# Editing a minibinder against an SRPBCC family protein

The target is an SRPBCC family protein from Methanosarcinales.

Target sequence: MPESQIEFEVKAPIESVWGLMADPEMSTHCIPGLLSCEITGPNTNLWVMEFQIGPIIKRIEMRSTTVELDPPYHGKWVGKAKGIRMSGEIDLRENTNSSTSVSYKLTLKPKSIFLLSMLSFIEEKLKRDVKQYAENVKYHVEKNI

Starting binder: SPKRKLRRSGGVVTVVVDDDESPAANELMMKVFALSLTNTPEEFEAKALALMKEAGDYAVVDV

This is the structural model for those sequences.
């Protein structure tokens, strides 16, 4: 199944990193293609996103559920949309009082004919997306400390 | 409002489709993708527009 993982350092306290990563509004600035995130319940969100595979952009509405939560160290969500199942997992570890290690894993299970035909392109997309997410998180957290 | 868009941004042309998993929508996406593998950007735009026009409800959007 398509999956990508990245590990990176953010030069900020763990609480600052967690605070940004747990903020739904900041998620629209960090997650590639995420247009909006609406809180729909205690552990649920509705994500409107643009999912790009080559020359095709699919507009997707994904129902996201938080299934694991241990602030400020760990979070996992699962998402359901037409033709797609996704999950994301975040693990934080304090290096120092001004440095945090982050592990981010993104998994996508295609269920539509088009996406099943595009597995290698989806795998490359996930690789770019976790990298872009890491860059965005670093930028937004570090500029605000 | 249109279910499909041909989005232009500099030299980059993409086809935006709504959250639609119908056989027709999947077939259109596969045809558009195939065009991108075998055509120049100019040929891609012309042929993608022709496909979207044949498929119905669409718009052309410059960015």
């Amino acid at each position: 199944m398509p999956e990508s993982q990245i590990e990176f350092e953010v030069k900020a306290p763990i609480e600052s990193v967690w605070g940004l990563m747990a903020d739904p509004e900041m998620s629209t600035h960090c997650i590639p293609g995420l247009l909006s995130c609406e809180i729909t319940g205690p552990n649920t969100n509705l994500w409107v996103m643009e999912f790009q595979i080559g020359p095709i952009i699919k507009r997707i509405e994904m129902r996201s559920t938080t299934v694991e939560l241990d602030p400020p160290y760990h979070g996992k969500w699962v998402g359901k949309a037409k033709g797609i199942r996704m999950s994301g997992e975040i693990d934080l570890r304090e290096n120092t009082n001004s440095s945090t290690s982050v592990s981010y894993k993104l998994t996508l299970k295609p269920k539509s004919i088009f996406l099943l035909s595009m597995l290698s392109f989806i795998e490359e997309k996930l690789k770019r997306d976790v990298k872009q997410y890491a860059e965005n998180v670093k930028y937004h957290v570090e500029k605000n400390i | 409002s249109p279910k499909r868009k041909l989005r232009r941004s500099g030299g980059v042309v993409t086809v935006v489709v709504d959250d639609d998993e119908s056989p027709a929508a999947n077939e259109l996406m596969m045809k558009v993708f195939a065009l991108s593998l075998t055509n120049t950007p100019e040929e891609f735009e012309a042929k993608a527009l022709a496909l979207m026009k044949e498929a119905g409800d669409y718009a052309v959007v410059d960015v």

Every structure and outcome here is a computational prediction, and none was measured in an experiment.

1. How does R7L/V13I/N26F compare with the starting binder? Prediction: it scores below. Phe26 rests against the target's Ile113 and Phe114, which Asn26 only grazed, while position 13 stays peripheral. Leu7 gives up the salt bridge to target Glu50, and backbone hydrogen bonds to target Arg59 disappear, losses that may outweigh the new packing.

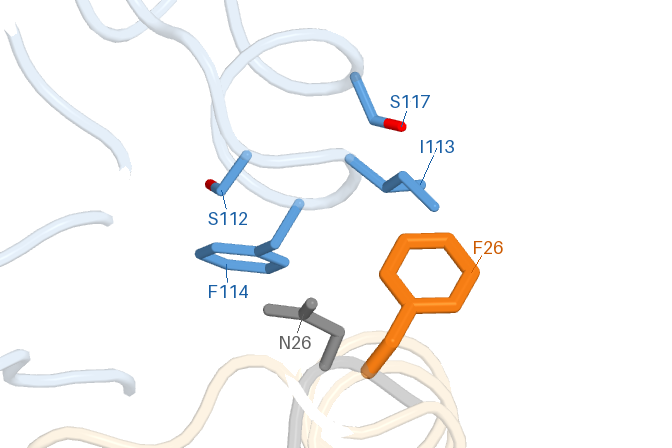
N26F, with the old side chain gray, the new one orange, and target Ser112, Ile113, Phe114 and Ser117 blue. Dashes in these pictures mark polar contacts in a single prediction; the text counts only contacts that most of the models share.

2. What happens with V16R/E21R/F44K? Prediction: it scores far below the running best, with no reliable placement on the target. Val16 and Phe44 covered the target's nonpolar Ile57 and Pro55, and Glu21 paired with its Lys58. Positive charges plausibly suit neither setting.

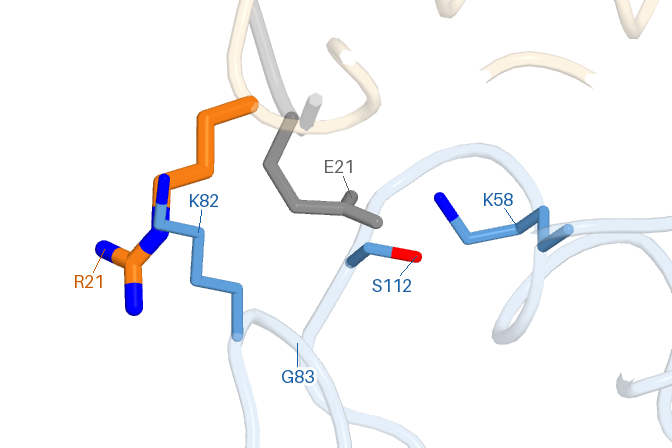
E21R laid onto the earlier pose, near target Lys58, Lys82 and Ser112.

3. How does R7P/V16L/E21M fare? Prediction: far below the running best, and its position is uncertain. The edits remove the side chains that formed salt bridges with target Glu50 and Lys58. Proline may also distort the binder's first strand.

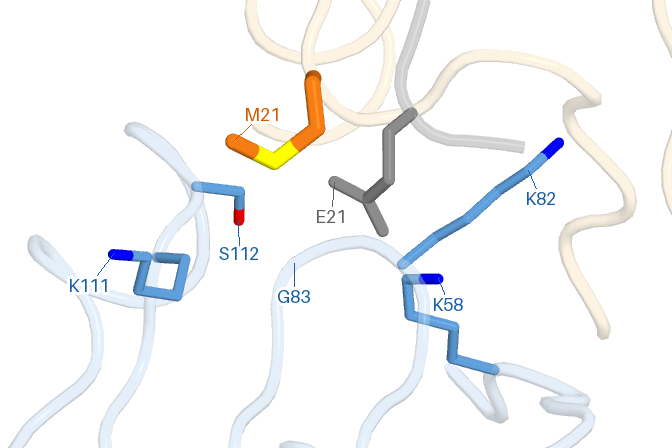
E21M beside target Lys58, Lys82 and Ser112.

4. What does V17Y/M29W do? Prediction: it scores below the running best. Tyr17 spreads over target Ile56, Ile57, Lys58 and Phe114 but loses valine's backbone bond to Arg59. Trp29 keeps target Phe114 while abandoning Ile56 and Lys58. The added bulk may disturb the pairing between binder and target strands.

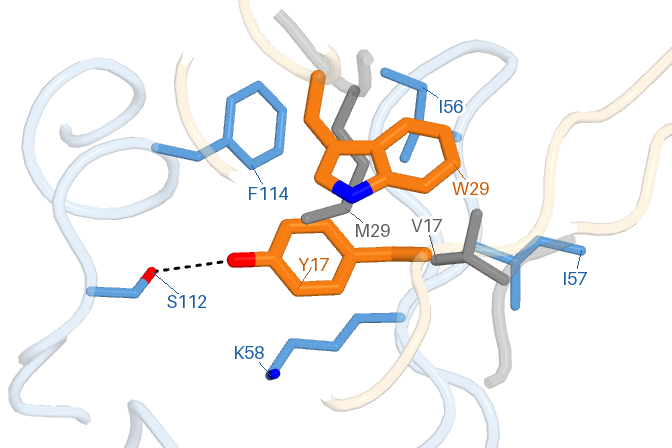
V17Y/M29W with target Ile56, Ile57, Lys58 and Phe114.

5. Where does R7E/V17T land? Prediction: far below the running best, without a dependable pose. Glu7 puts a negative charge where arginine paired with target Glu50, so repulsion is plausible. Thr17 adds a polar group where the binder's backbone met target Ile57 and Arg59.

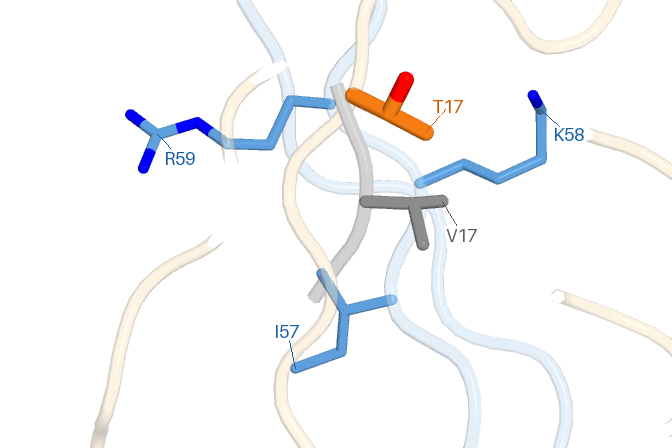
V17T laid onto the earlier pose, beside target Ile57, Lys58 and Arg59.

6. What follows from R7N/F33Y? Prediction: it scores far below the running best, and no clear docking emerges. Neutral Asn7 cannot make the salt bridge to target Glu50. Tyr33 adds a hydroxyl where phenylalanine met target Pro55, Met118 and Phe121, a nonpolar patch that may accommodate it poorly.

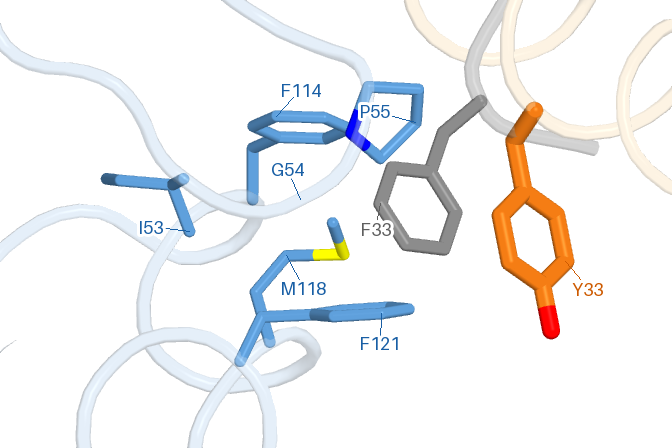
F33Y near target Pro55, Met118 and Phe121.

7. How does V16Y/E21W/V32F compare? Prediction: it scores about level with the running best and is not kept. Trp21 trades glutamate's salt bridge to target Lys58 for broader packing, reaching Leu115, and a hydrogen bond to the Lys82 backbone. Tyr16 extends to target Arg59, and Phe32 stays on target Ile56. Backbone bonds to Arg59 vanish, perhaps cancelling the gains.

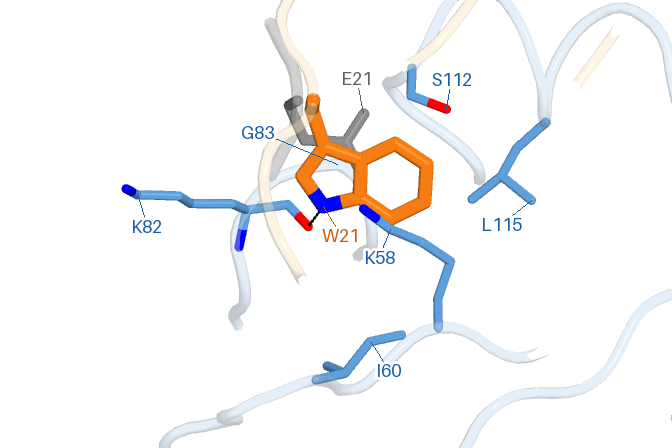
E21W among target Lys58, Lys82, Gly83, Ser112 and Leu115.

8. What comes of K5F/V16P/D18L? Prediction: it falls far below the running best and cannot be placed reliably. Binder Lys5 and Asp18 had little or no target contact, but Val16 lay against target Ile57, midway along the pairing strand. Proline lacks a backbone NH and could deform that strand.

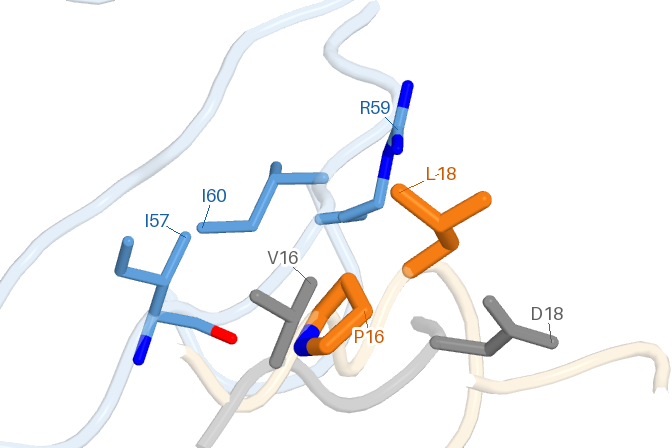
V16P/D18L laid onto the earlier pose, with target Ile57, Arg59 and Ile60.

9. What does D18N/N26Q do? Prediction: it scores above the running best, and both edits carry forward. The longer Gln26 hydrogen-bonds to the backbone of target Ile113 and Phe114, which Asn26 only brushed. Asn18 remains marginal, while binder Asp19 gains a salt bridge to target Lys82. Glutamine's reach is a plausible cause, though neither edit is tested alone.

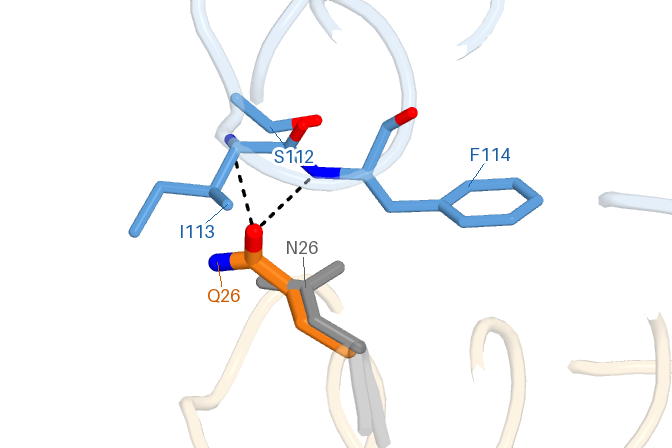
N26Q beside target Ser112, Ile113 and Phe114.

10. How does V15F/D19H/M30F fare? Prediction: it scores far below the running best. Phe15 retains the backbone bonds to target Pro55 and Ile57, and Phe30 adds contact with target Ser117. His19 hydrogen-bonds to target Glu61 but loses aspartate's salt bridge to Lys82. That loss may matter, but the contacts do not clearly explain so large a drop.

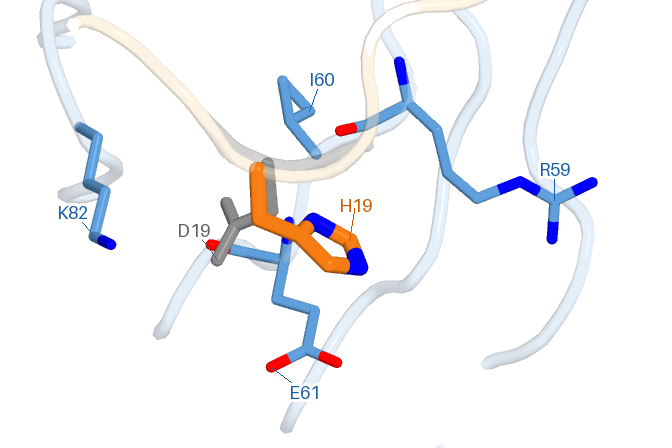
D19H with target Arg59, Ile60, Glu61 and Lys82.

11. Where does N18S/E27D/M30F land? Prediction: above the running best, so all three edits are kept. Ser18 settles against target Arg59, and Phe30 covers target Ser117 as well as the Ile113 and Phe114 that methionine touched. Position 27 makes no lasting contact before or after. Closer packing may explain the gain. Since trial 10 also contained M30F, its drop probably involved V15F or D19H.

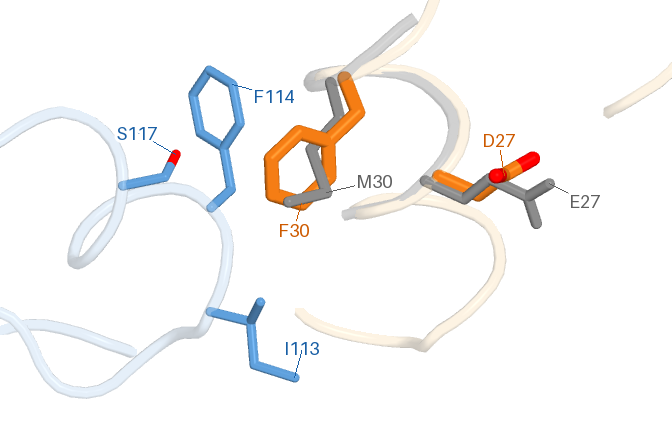
M30F/E27D with target Ile113, Phe114 and Ser117.

12. What happens with F30H/V32T? Prediction: this variant scores below the running best. His30 stays on target Ile113 and Phe114 and hydrogen-bonds to Ser117, while Thr32 keeps valine's contacts with target Pro55 and Ile56. The partners are unchanged, which suggests that these largely greasy surfaces prefer nonpolar side chains.

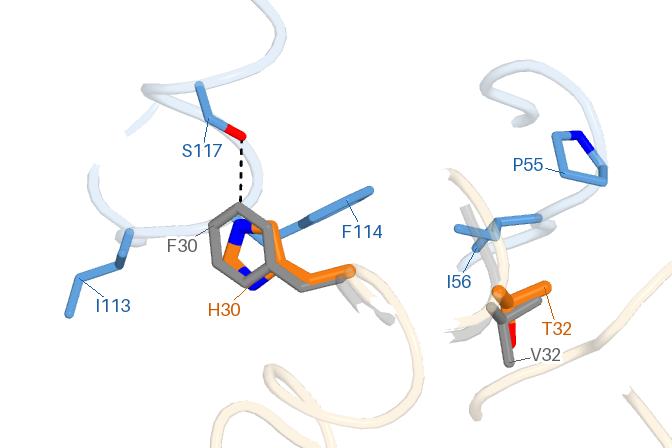
F30H/V32T near target Pro55, Ile56, Ile113, Phe114 and Ser117.

13. How does F30L/F33M/A34S compare? Prediction: it scores far below the running best. Leu30 leaves target Ile113 and Ser117 for Met118, Met33 adds target Ile53 and Ile56, and position 34 stays off the interface. Binder Val17 and Asp19 lose their backbone bonds to target Arg59, so repacking the helix may unsettle the strand.

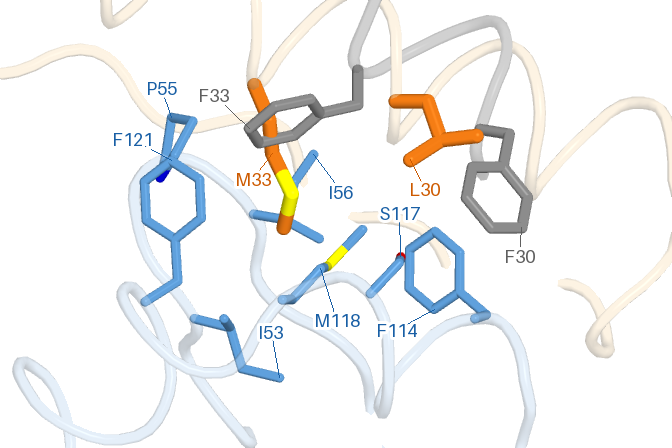
F33M/F30L among target Ile53, Pro55, Phe114, Met118 and Phe121.

14. What follows from D19S/F30M? Prediction: the pair scores far below the running best. Ser19 holds the backbone bond to target Arg59 but loses aspartate's contacts with Lys82. Met30 reaches only target Phe114, letting go of Ile113 and Ser117. Either loss could contribute.

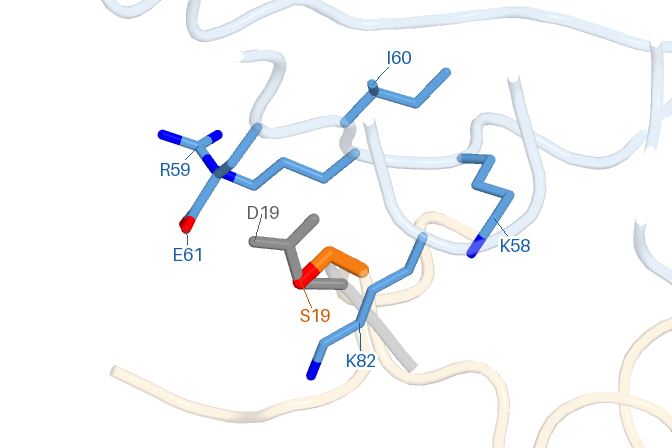
D19S beside target Arg59, Glu61 and Lys82.

15. What does V17Q/Q26V do? Prediction: it scores far below the running best, and the binder sits differently. Neither new residue keeps a steady hold on the target. Valine's side chain cannot replace Gln26's hydrogen bonds to target Ile113 and Phe114, and the long, polar Gln17 may upset pairing with target Ile57 and Arg59.

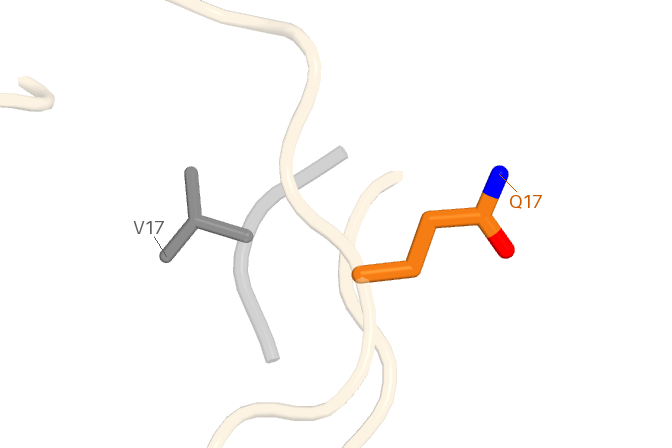
V17Q, with the old binder laid onto the new pose and no target residue near enough to draw.

16. How does R7Y/V32Y fare? Prediction: far below the running best. Tyr7 loses the salt bridge to target Glu50 and finds no replacement. Tyr32 touches target Ile56 but no longer Pro55. Every variant replacing binder Arg7 has scored lower, which points to that charge pair, although other edits always came along.

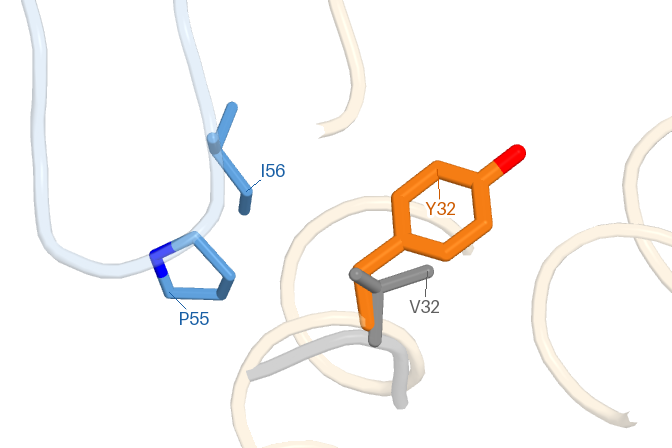
V32Y with target Pro55 and Ile56.

17. What comes of E21K/Q26N? Prediction: it scores far below the running best. Lys21 forfeits the salt bridge to target Lys58 and the hydrogen bond to Ser112, and may be repelled by the target's lysines. Binder Asp20 pairs with Lys58 instead. The shorter Asn26 bonds to the backbone of target Phe114 but misses Ile113.

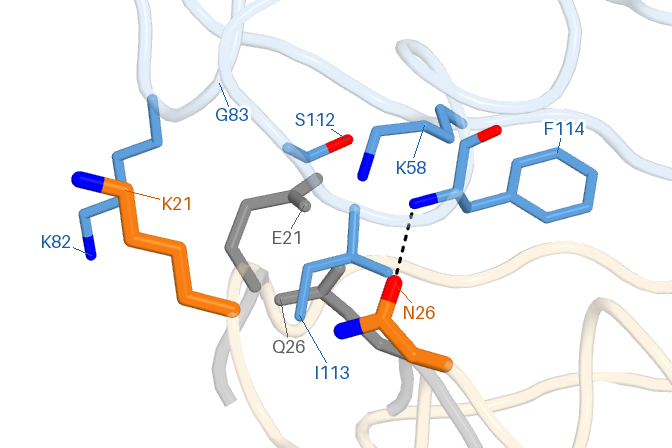
E21K/Q26N near target Lys58, Lys82, Ser112, Ile113 and Phe114.

18. Where does V17F/D20Y land? Prediction: below the running best. Phe17 keeps its backbone bonds and adds target Ile56. Tyr20 lies against target Lys58, Ile60 and Lys82, where aspartate only skimmed Lys58. However, binder Ser18's packing and Asp19's backbone bond with target Arg59 are lost, possibly costing more than the rings add.

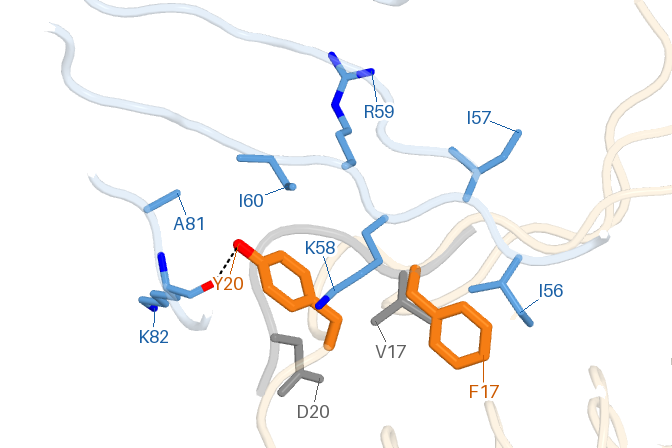
V17F/D20Y with target Ile56, Lys58, Arg59, Ile60 and Lys82.

19. What happens with P23D/F33M? Prediction: it scores below the running best. Position 23 has no steady target contact either way. Met33 keeps target Pro55, Met118 and Phe121 and adds Ile53, while binder Ser18 slips off target Arg59. A rigid ring may fill this patch better, but the contacts leave the cause open.

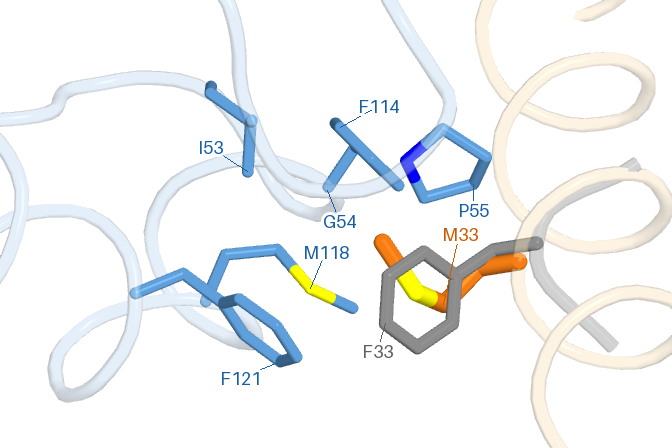
F33M among target Ile53, Pro55, Met118 and Phe121.

The overall best is the design from trial 11. It differs from the start by D18S/N26Q/E27D/M30F, scores far above it, and has a confidently predicted interface.

Final binder: SPKRKLRRSGGVVTVVVSDDESPAAQDLMFKVFALSLTNTPEEFEAKALALMKEAGDYAVVDV

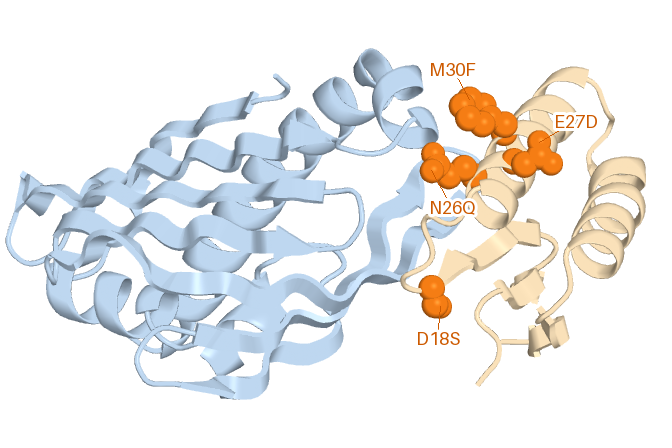
The final complex, with the target pale blue, the binder pale orange and the side chains changed from the start as orange spheres.

The predictions favor a binder whose backbone at Val15, Val17 and Asp19 pairs with target Pro55, Ile57 and Arg59, with compact neighbors such as Thr14 and Ser18 packing alongside. Around that strand they favor complementary charges: Arg7 for target Glu50, Glu21 for target Lys58, and Asp19 near target Lys82.

On the binder's first helix, they favor Gln26 reaching the backbone of target Ile113 and Phe114, with Phe30 covering those residues. Nonpolar Met29 and Val32 suit target Ile56, and Phe33 suits target Pro55, Met118 and Phe121.

Because the edits came in groups, these preferences are inferences. The predictions disfavor removing or reversing those charges, putting proline in the strands, bringing polar groups onto the nonpolar patches, and adding bulk at the expense of backbone pairing with target Arg59.